# Fitting a minibinder to a SWIM-type domain

A tryptophan, with its broad aromatic ring, sits on a strand of the SWIM-type domain-containing protein from Natrialbaceae, the target in these trials. The site around it mixes hydrophobic side chains with arginines and acidic residues, and the design that faces it is a helical minibinder of 92 residues. Nothing here is measured in an assay: structures and effects on binding alike are computed predictions.

Target sequence: MAAAESAHDPTAGIDEATLTRDRRGAEQPMGIWRIAERLWGVGSGSGSEYSEYVVDLRAGRCTCDDWMHRGKPGSGQIARCKHSARVLMALGRIRPPADADVDRALEAQRTRWSQ

Starting binder sequence: MREELEKALKVVEEAMEMVKKNPGPSPELKEHIRLLRKYGVRMVMDPKAGEELAERYLEAVEKLGEALGEKNYEVLYEILEDFRDFVVEALQ

The two are predicted to dock like this:
């Protein structure tokens, strides 16, 4: 596939499946914390469904099942999972989808972590 | 961190035996690989783990997932061996 040519479109090069993950990353409640310069922890879910994941920003990978099955290690349907999207949004590297009902914790995370 | 690496060693050795005895898909093999990811997540959360060890572990686990998804059990066995050797080295 030829590289996308739109430099100003924040959704350039993003397919629908990845956009769905971006929306989930913006809307679902998640905690994040910095483990190391490029490694981030993400907590997601509630009660007995709570789980923790590691996002490696340099490699663009996550330890979650969605990434393993639908990202590069699997089918390659998505460029990132919702956990990576959350961290990227918190750092100001990507914007939440314009119509997303943004999680309150993300606003606090952006205030803390984005320049 | 040592505890998680010791658990990972046992799990990878069991996965190697499964693949050697019965190369093919199984829920047990998938669960063993998921456990290797889980131990890595818990280990990397330890601030003393260090970024290099964490990066190597996460990359190794991703290669295991790729091999399992491609259903190439000769390659999967080789990657499990490399993973086992990495864990042994890290335990030194």
């Amino acid at each position: 596939m030829a590289a996308a040519e739109s430099a100003h479109d924040p959704t350039a090069g993003i397919d629908e499946a990845t956009l769905t993950r971006d929306r989930r990353g913006a809307e679902q409640p998640m905690g994040i914390w910095r483990i190391a310069e490029r490694l981030w922890g993400v907590g997601s879910g509630s009660g007995s469904e709570y789980s923790e994941y590691v996002v490696d920003l340099r490699a663009g990978r996550c330890t979650c099942d969605d990434w393993m099955h639908r990202g590069k290690p699997g089918s390659g349907q998505i460029a990132r999972c919702k956990h990576s999207a959350r961290v990227l949004m918190a750092l100001g590297r990507i914007r939440p989808p314009a119509d997303a009902d943004v999680d309150r914790a993300l606003e606090a995370q952006r205030t803390r972590w984005s320049q | 961190m040592r505890e998680e690496l010791e658990k990972a060693l046992k799990v990878v050795e069991e996965a190697m035996e499964m693949v050697k005895k019965n190369p093919g898909p199984s829920p047990e093999l998938k669960e063993h690989i998921r456990l290797l990811r889980k131990y890595g997540v818990r280990m990397v959360m330890d601030p003393k783990a260090g970024e290099e060890l964490a990066e190597r572990y996460l990359e190794a686990v991703e290669k295991l997932g790729e091999a399992l998804g491609e259903k190439n059990y000769e390659v999967l066995y080789e990657i499990l061996e490399d993973f086992r050797d990495f864990v042994v080295e890290a335990l030194q």

Every mutation is in the binder. Each trial begins from the best design so far and is compared with it.

## Trial 1

Q: Would V41W/E59G help or hurt the predicted interaction with the target?

A: Hurt. Binder V41, on helix 2, rests against target V54 and T63, while binder E59, on helix 3, only grazes target R61. The mutant cannot be placed reliably on the target. Tryptophan may be too bulky for the valine's space, and glycine may weaken the helix, but the effects cannot be separated. The starting design stays.

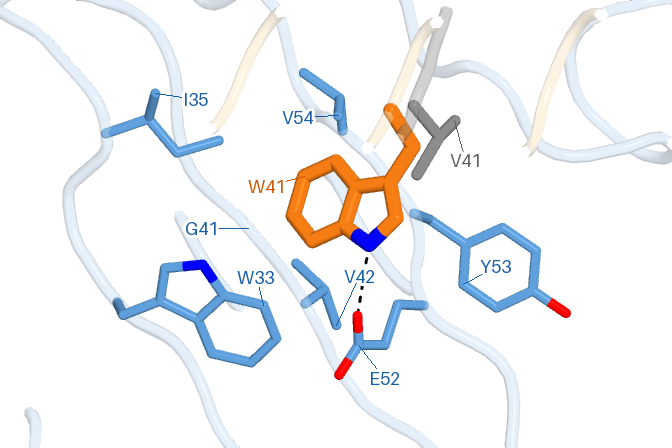
V41W near target W33, I35, E52 and V54, with the old side chain in gray, the new one in orange and target residues in blue. Only one of the repeated predictions is pictured each time, with dashes for its possible hydrogen bonds; some don't hold up in repeat predictions, and the text doesn't count them.

## Trial 2

Q: True or false: L58K/E59Q is predicted to cost the binder some of its binding.

A: True, binding is predicted to weaken. Binder L58, on helix 3, makes a hydrophobic contact with target V54, and no dependable bound arrangement emerges for the mutant. Lysine would bring a charge to that nonpolar contact, a plausible cause, although the glutamine also removes a negative charge near target R61. Neither mutation is kept.

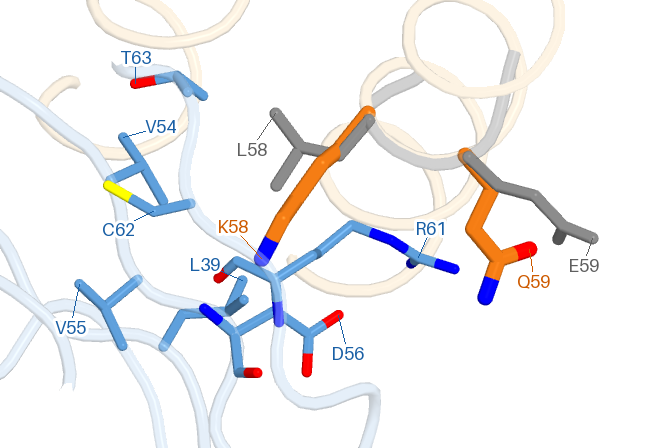
L58K/E59Q laid onto the earlier design's pose, near target L39, V54, D56 and R61.

## Trial 3

Q: Predict the direction in which E55N shifts affinity for the target.

A: Downward; the computed affinity likely drops. Binder E55, on helix 3, forms salt bridges with target R38 and R58. Asparagine is shorter and neutral, and with it the binder's placement becomes uncertain. Since this mutation comes alone, it suggests that the glutamate's charge, reach or both matter beside these arginines. E55 stays in the binder.

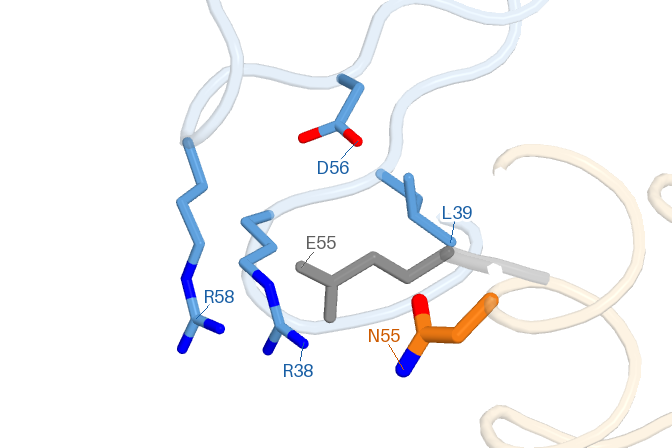
E55N with target R38, L39, D56 and R58.

## Trial 4

Q: Is E59K/E62K expected to increase the affinity of the binder for the target?

A: No; a decrease is expected. Binder E62, on helix 3, forms a salt bridge with target R61, hydrogen-bonds to target W67 and touches target P73. The mutations reverse both charges near that arginine, probably turning attraction into repulsion, and no convincing complex results. The share of each lysine is unknown, and both are dropped.

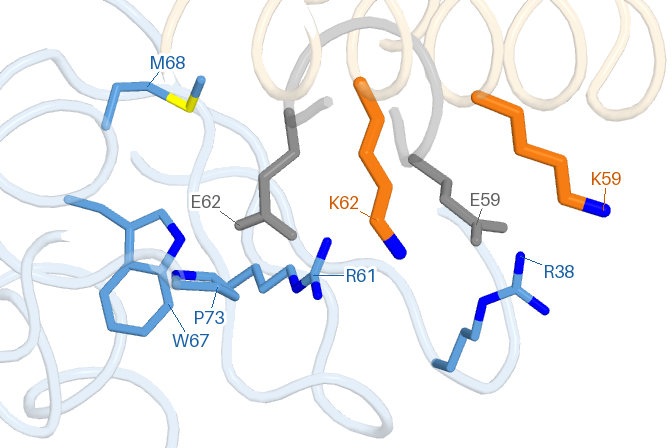
E59K/E62K with target R61, W67, M68 and P73.

## Trial 5

Q: Would E62A/G65I help or hurt the modelled interaction?

A: Hurt. Alanine cannot make the salt bridge or hydrogen bond of binder E62. Further along helix 3, isoleucine adds a branched side chain where binder G65 just brushes target M68 and P73. The mutant has no well-defined position on the target, and lost contacts, crowding or both could be responsible. The starting design remains the best design so far.

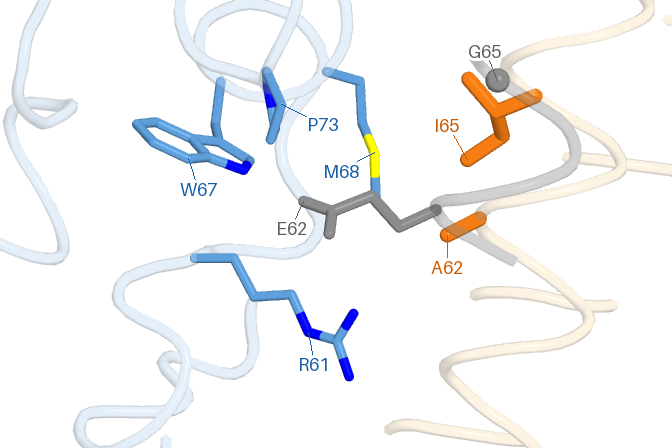
E62A/G65I beside target R61, W67, M68 and P73.

## Trial 6

Q: True or false: M45E would cost the binder some of its predicted binding.

A: True, a loss is predicted. Binder M45, on helix 2, lies against target W33, I35 and G41, a largely nonpolar patch. With glutamate there, the docking is unreliable. A carboxylate is costly to strip of water, and this patch probably offers little in return. The mutation is discarded.

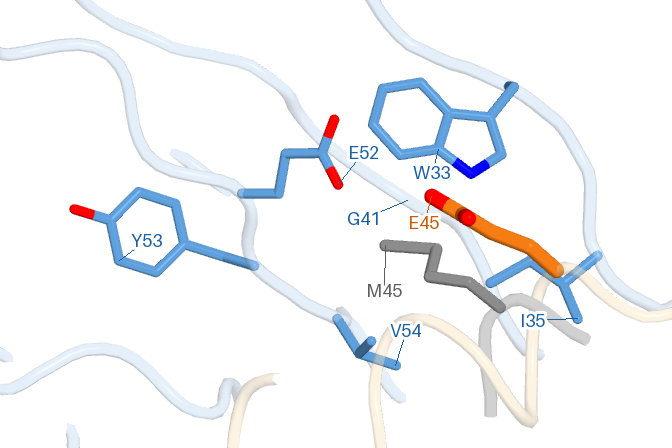
M45E with target W33, I35, G41 and E52.

## Trial 7

Q: In which direction is M45I predicted to shift affinity?

A: Upward; predicted affinity likely rises by a large margin. Binder I45 keeps the contact with target W33, adds a backbone hydrogen bond to it, and touches target E52 in place of I35 and G41. Nearby, binder R42 gains a salt bridge with target E52, and binder P47 settles against target W33 and I35. In exchange, binder V41 leaves target V54 and T63, and binder V44 draws back from target V54.

The compact, β-branched isoleucine may let this end of helix 2 sit more favorably against the tryptophan's strand. M45I is carried forward.

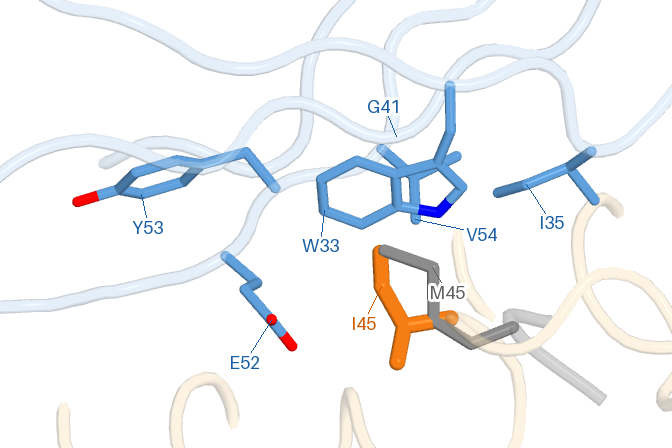
M45I with target W33, I35, G41 and E52.

## Trial 8

Q: Is V41N expected to increase affinity for the target?

A: No; a decrease is expected. Binder V41 now touches target E52, whereas asparagine hydrogen-bonds to that residue's backbone and to target T63. Binder I45 gains contact with target I35, but binder P47 loses target W33 and I35. The new hydrogen bonds may fail to repay the cost of desolvating an amide and losing the proline's contacts. The valine stays.

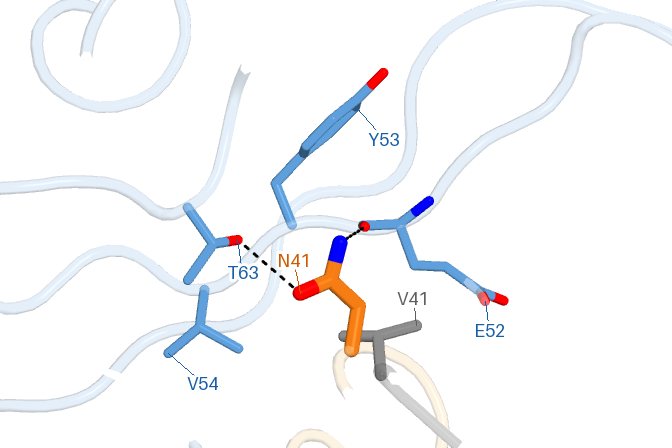
V41N with target E52, Y53, V54 and T63.

## Trial 9

Q: Would L58Y help or hurt the computed interaction with the target?

A: Hurt, and badly. In the best design so far, binder L58 nestles among target V54, D56, R61 and T63. The tyrosine variant finds no trustworthy binding position, perhaps because a long, rigid ring does not fit among these neighbors. It is set aside.

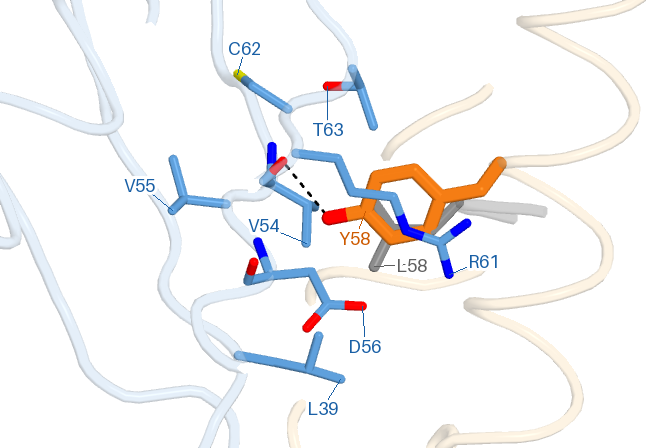
L58Y among target V54, D56, R61 and T63.

## Trial 10

Q: True or false: L58T is expected to cost the binder some binding.

A: False; it is predicted to gain binding. Binder T58 keeps the contacts with target R61 and T63 and gives up those with V54 and D56. Elsewhere, binder K30 reaches target H69, and binder E62 comes to lie against target R61. A small, uncharged side chain may let helix 3 seat more comfortably, which would also fit the lysine and tyrosine results. L58T joins M45I in the best design so far.

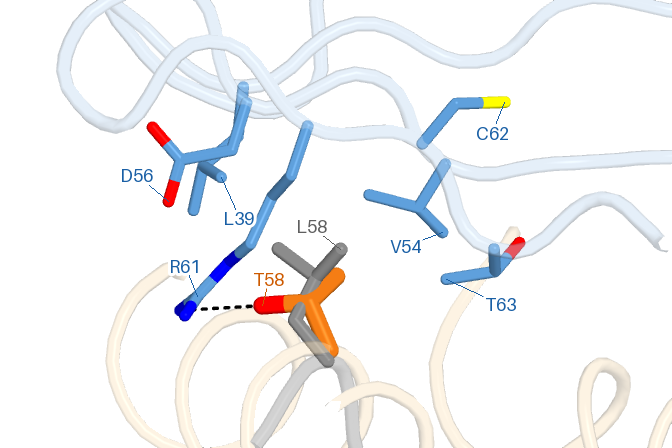
L58T among target V54, D56, R61 and T63.

## Trial 11

Q: Predict which way E51K moves affinity for the target.

A: Downward; modelled affinity likely drops sharply. Binder E51, on helix 3, touches target A36 and forms a salt bridge with target R38. The lysine makes no lasting contact, and the binder adopts a different pose. The acid therefore seems to help orient the binder on a surface whose arginines would repel a positive charge. The glutamate is retained.

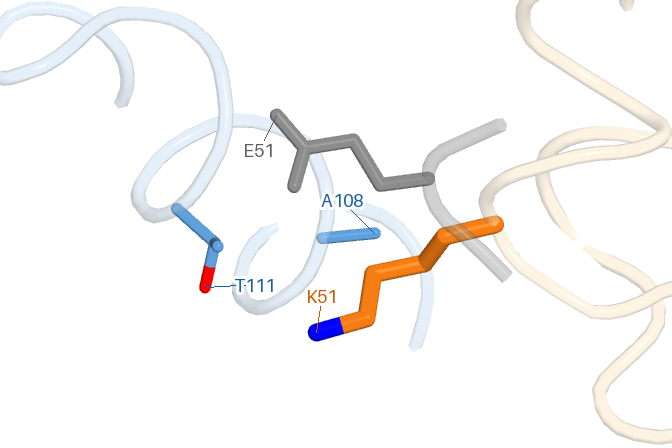
E51K, with the old binder laid onto the new pose and target A108 and T111 drawn.

## Trial 12

Q: Is I45L expected to raise the binder's affinity?

A: No; a large decrease is expected. Leucine still touches target W33 and E52, but the backbone hydrogen bond to W33 disappears. Binder K30, I33 and P47 also lose their respective contacts with target H69, M68 and W33. Leucine and isoleucine are isomers, so hydrophobicity alone is evidently not enough. Branching next to the backbone, which methionine and glutamate also lack, may be what suits this position. Isoleucine stays.

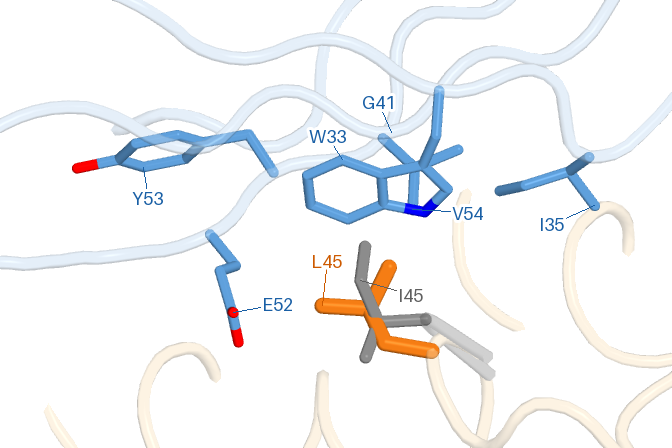
I45L with target W33, I35, G41 and E52.

## Trial 13

Q: Would F86L help or hurt the predicted interaction?

A: Hurt, by a lot. Binder position 86 lies on helix 4, and neither side chain has a persistent contact with the target, so direct contacts do not explain the result. Even so, binder K30, R37 and P47 no longer rest against target H69, D65 and W33, respectively. The phenylalanine may support the binder's own fold, and it is kept.

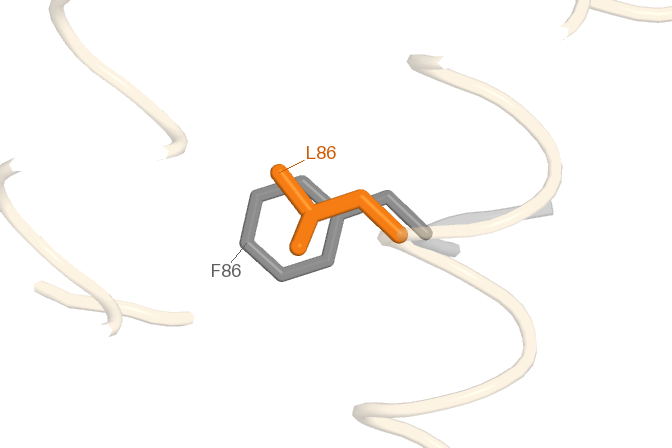
F86L, with no target residue close enough to be drawn.

## Trial 14

Q: True or false: V44I/P47W would reduce the modelled binding.

A: True, and the predicted loss is large. On helix 2, binder V44 only skims target I35 and V54, while isoleucine makes fuller contact with V54. In the adjoining loop, however, tryptophan does not replace the contacts of binder P47 with target W33 and I35.

The pose shifts: binder V41 gains target T63, but binder K30, I33 and R37 lose their packing with target H69, M68 and D65, and binder E62 approaches the like-charged target D56. Losing the rigid proline is a plausible cause, though neither mutation is tested alone. Both are dropped.

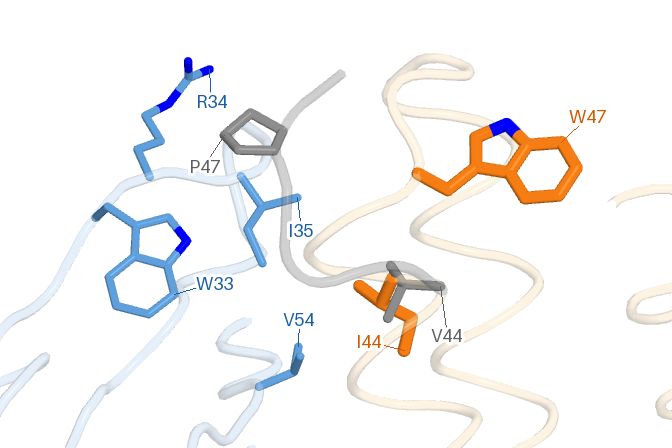
V44I/P47W with target W33, R34, I35 and V54.

## Trial 15

Q: Predict the direction in which K30E/E62F shifts affinity.

A: Upward; computed affinity likely rises. Binder E62 touches target R61 and P73 and forms a salt bridge with the arginine, whereas phenylalanine spreads across target R61, C62, T63 and M68. On helix 2, binder K30 touches target H69, but its glutamate replacement has no stable partner on the target.

As the pose shifts, binder V41, V44 and T58 gain contacts with target T63, V54 and L39, respectively. Binder I33, R37 and V41 cease to lie against target M68, D65 and E52. The ring may bury enough surface to outweigh the lost salt bridge, as alanine and lysine presumably cannot, but the gain belongs to the pair of mutations. Both are carried forward.

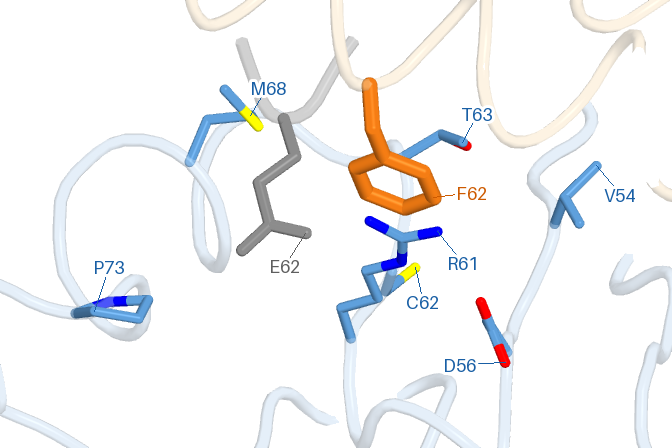
E62F with target R61, C62, T63, M68 and P73.

## Trial 16

Q: Is I33L/Y73F expected to increase affinity for the target?

A: No; essentially no change is expected. Binder positions 33, on helix 2, and 73, on helix 4, have no sustained contact with the target before or after these conservative swaps. Binder V41 picks up target E52 and V54, and binder G65 gains a backbone hydrogen bond to target K72, but these additions bring no clear predicted benefit. The mutations are not adopted.

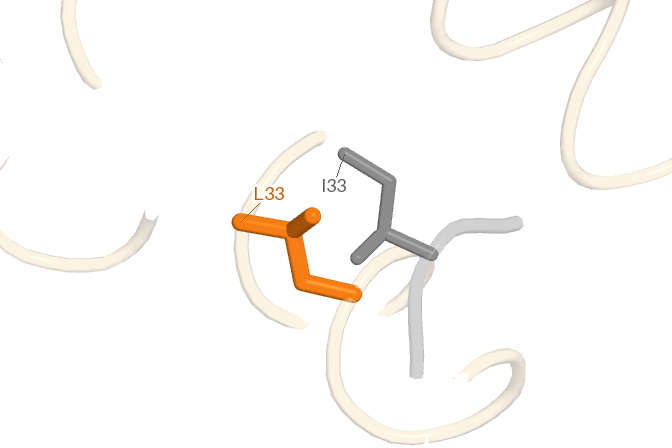
I33L, with no target residue near enough to be shown.

## The resulting design

The best design overall carries K30E/M45I/L58T/E62F. It is predicted to bind far better than the starting design, and its interface is modelled with confidence.

Final binder sequence: MREELEKALKVVEEAMEMVKKNPGPSPELEEHIRLLRKYGVRMVIDPKAGEELAERYTEAVFKLGEALGEKNYEVLYEILEDFRDFVVEALQ

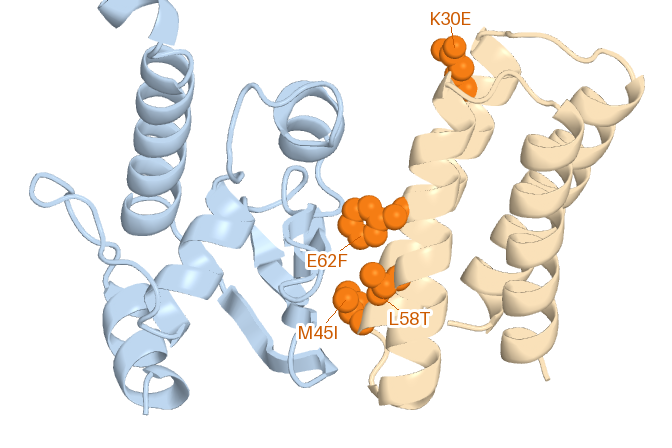
The whole final complex, with the target in pale blue, the binder in pale orange and side chains that differ from the start as orange spheres.

## What this target wants from a binder

On binder helix 2, the predictions favor compact nonpolar side chains against the target's strands. The clearest preference is isoleucine at 45, against target W33 and E52. Binder V41 meets target Y53 and T63, and binder V44 meets target V54. Earlier in the helix, binder R37 hydrogen-bonds to the backbone of target T63 and touches target M68.

On helix 3, they favor acids facing the arginines: in the final complex, binder E51, E55 and E59 pair with target R34, R58 and R61, respectively. A small threonine suits binder position 58, beside target L39, and binder V61 touches target T63. Phenylalanine at 62, favored in combination with K30E, covers target R61, C62, T63 and M68.

The predictions argue against lysine at binder position 51, asparagine at 41 or 55, glutamate or leucine at 45, and tyrosine at 58. Paired mutations also cast doubt on tryptophan at 41 or 47 and lysine at 58, 59 or 62. They favor keeping binder P47 in the loop, and the single change at 86 favors keeping phenylalanine there, even though it lies outside the interface.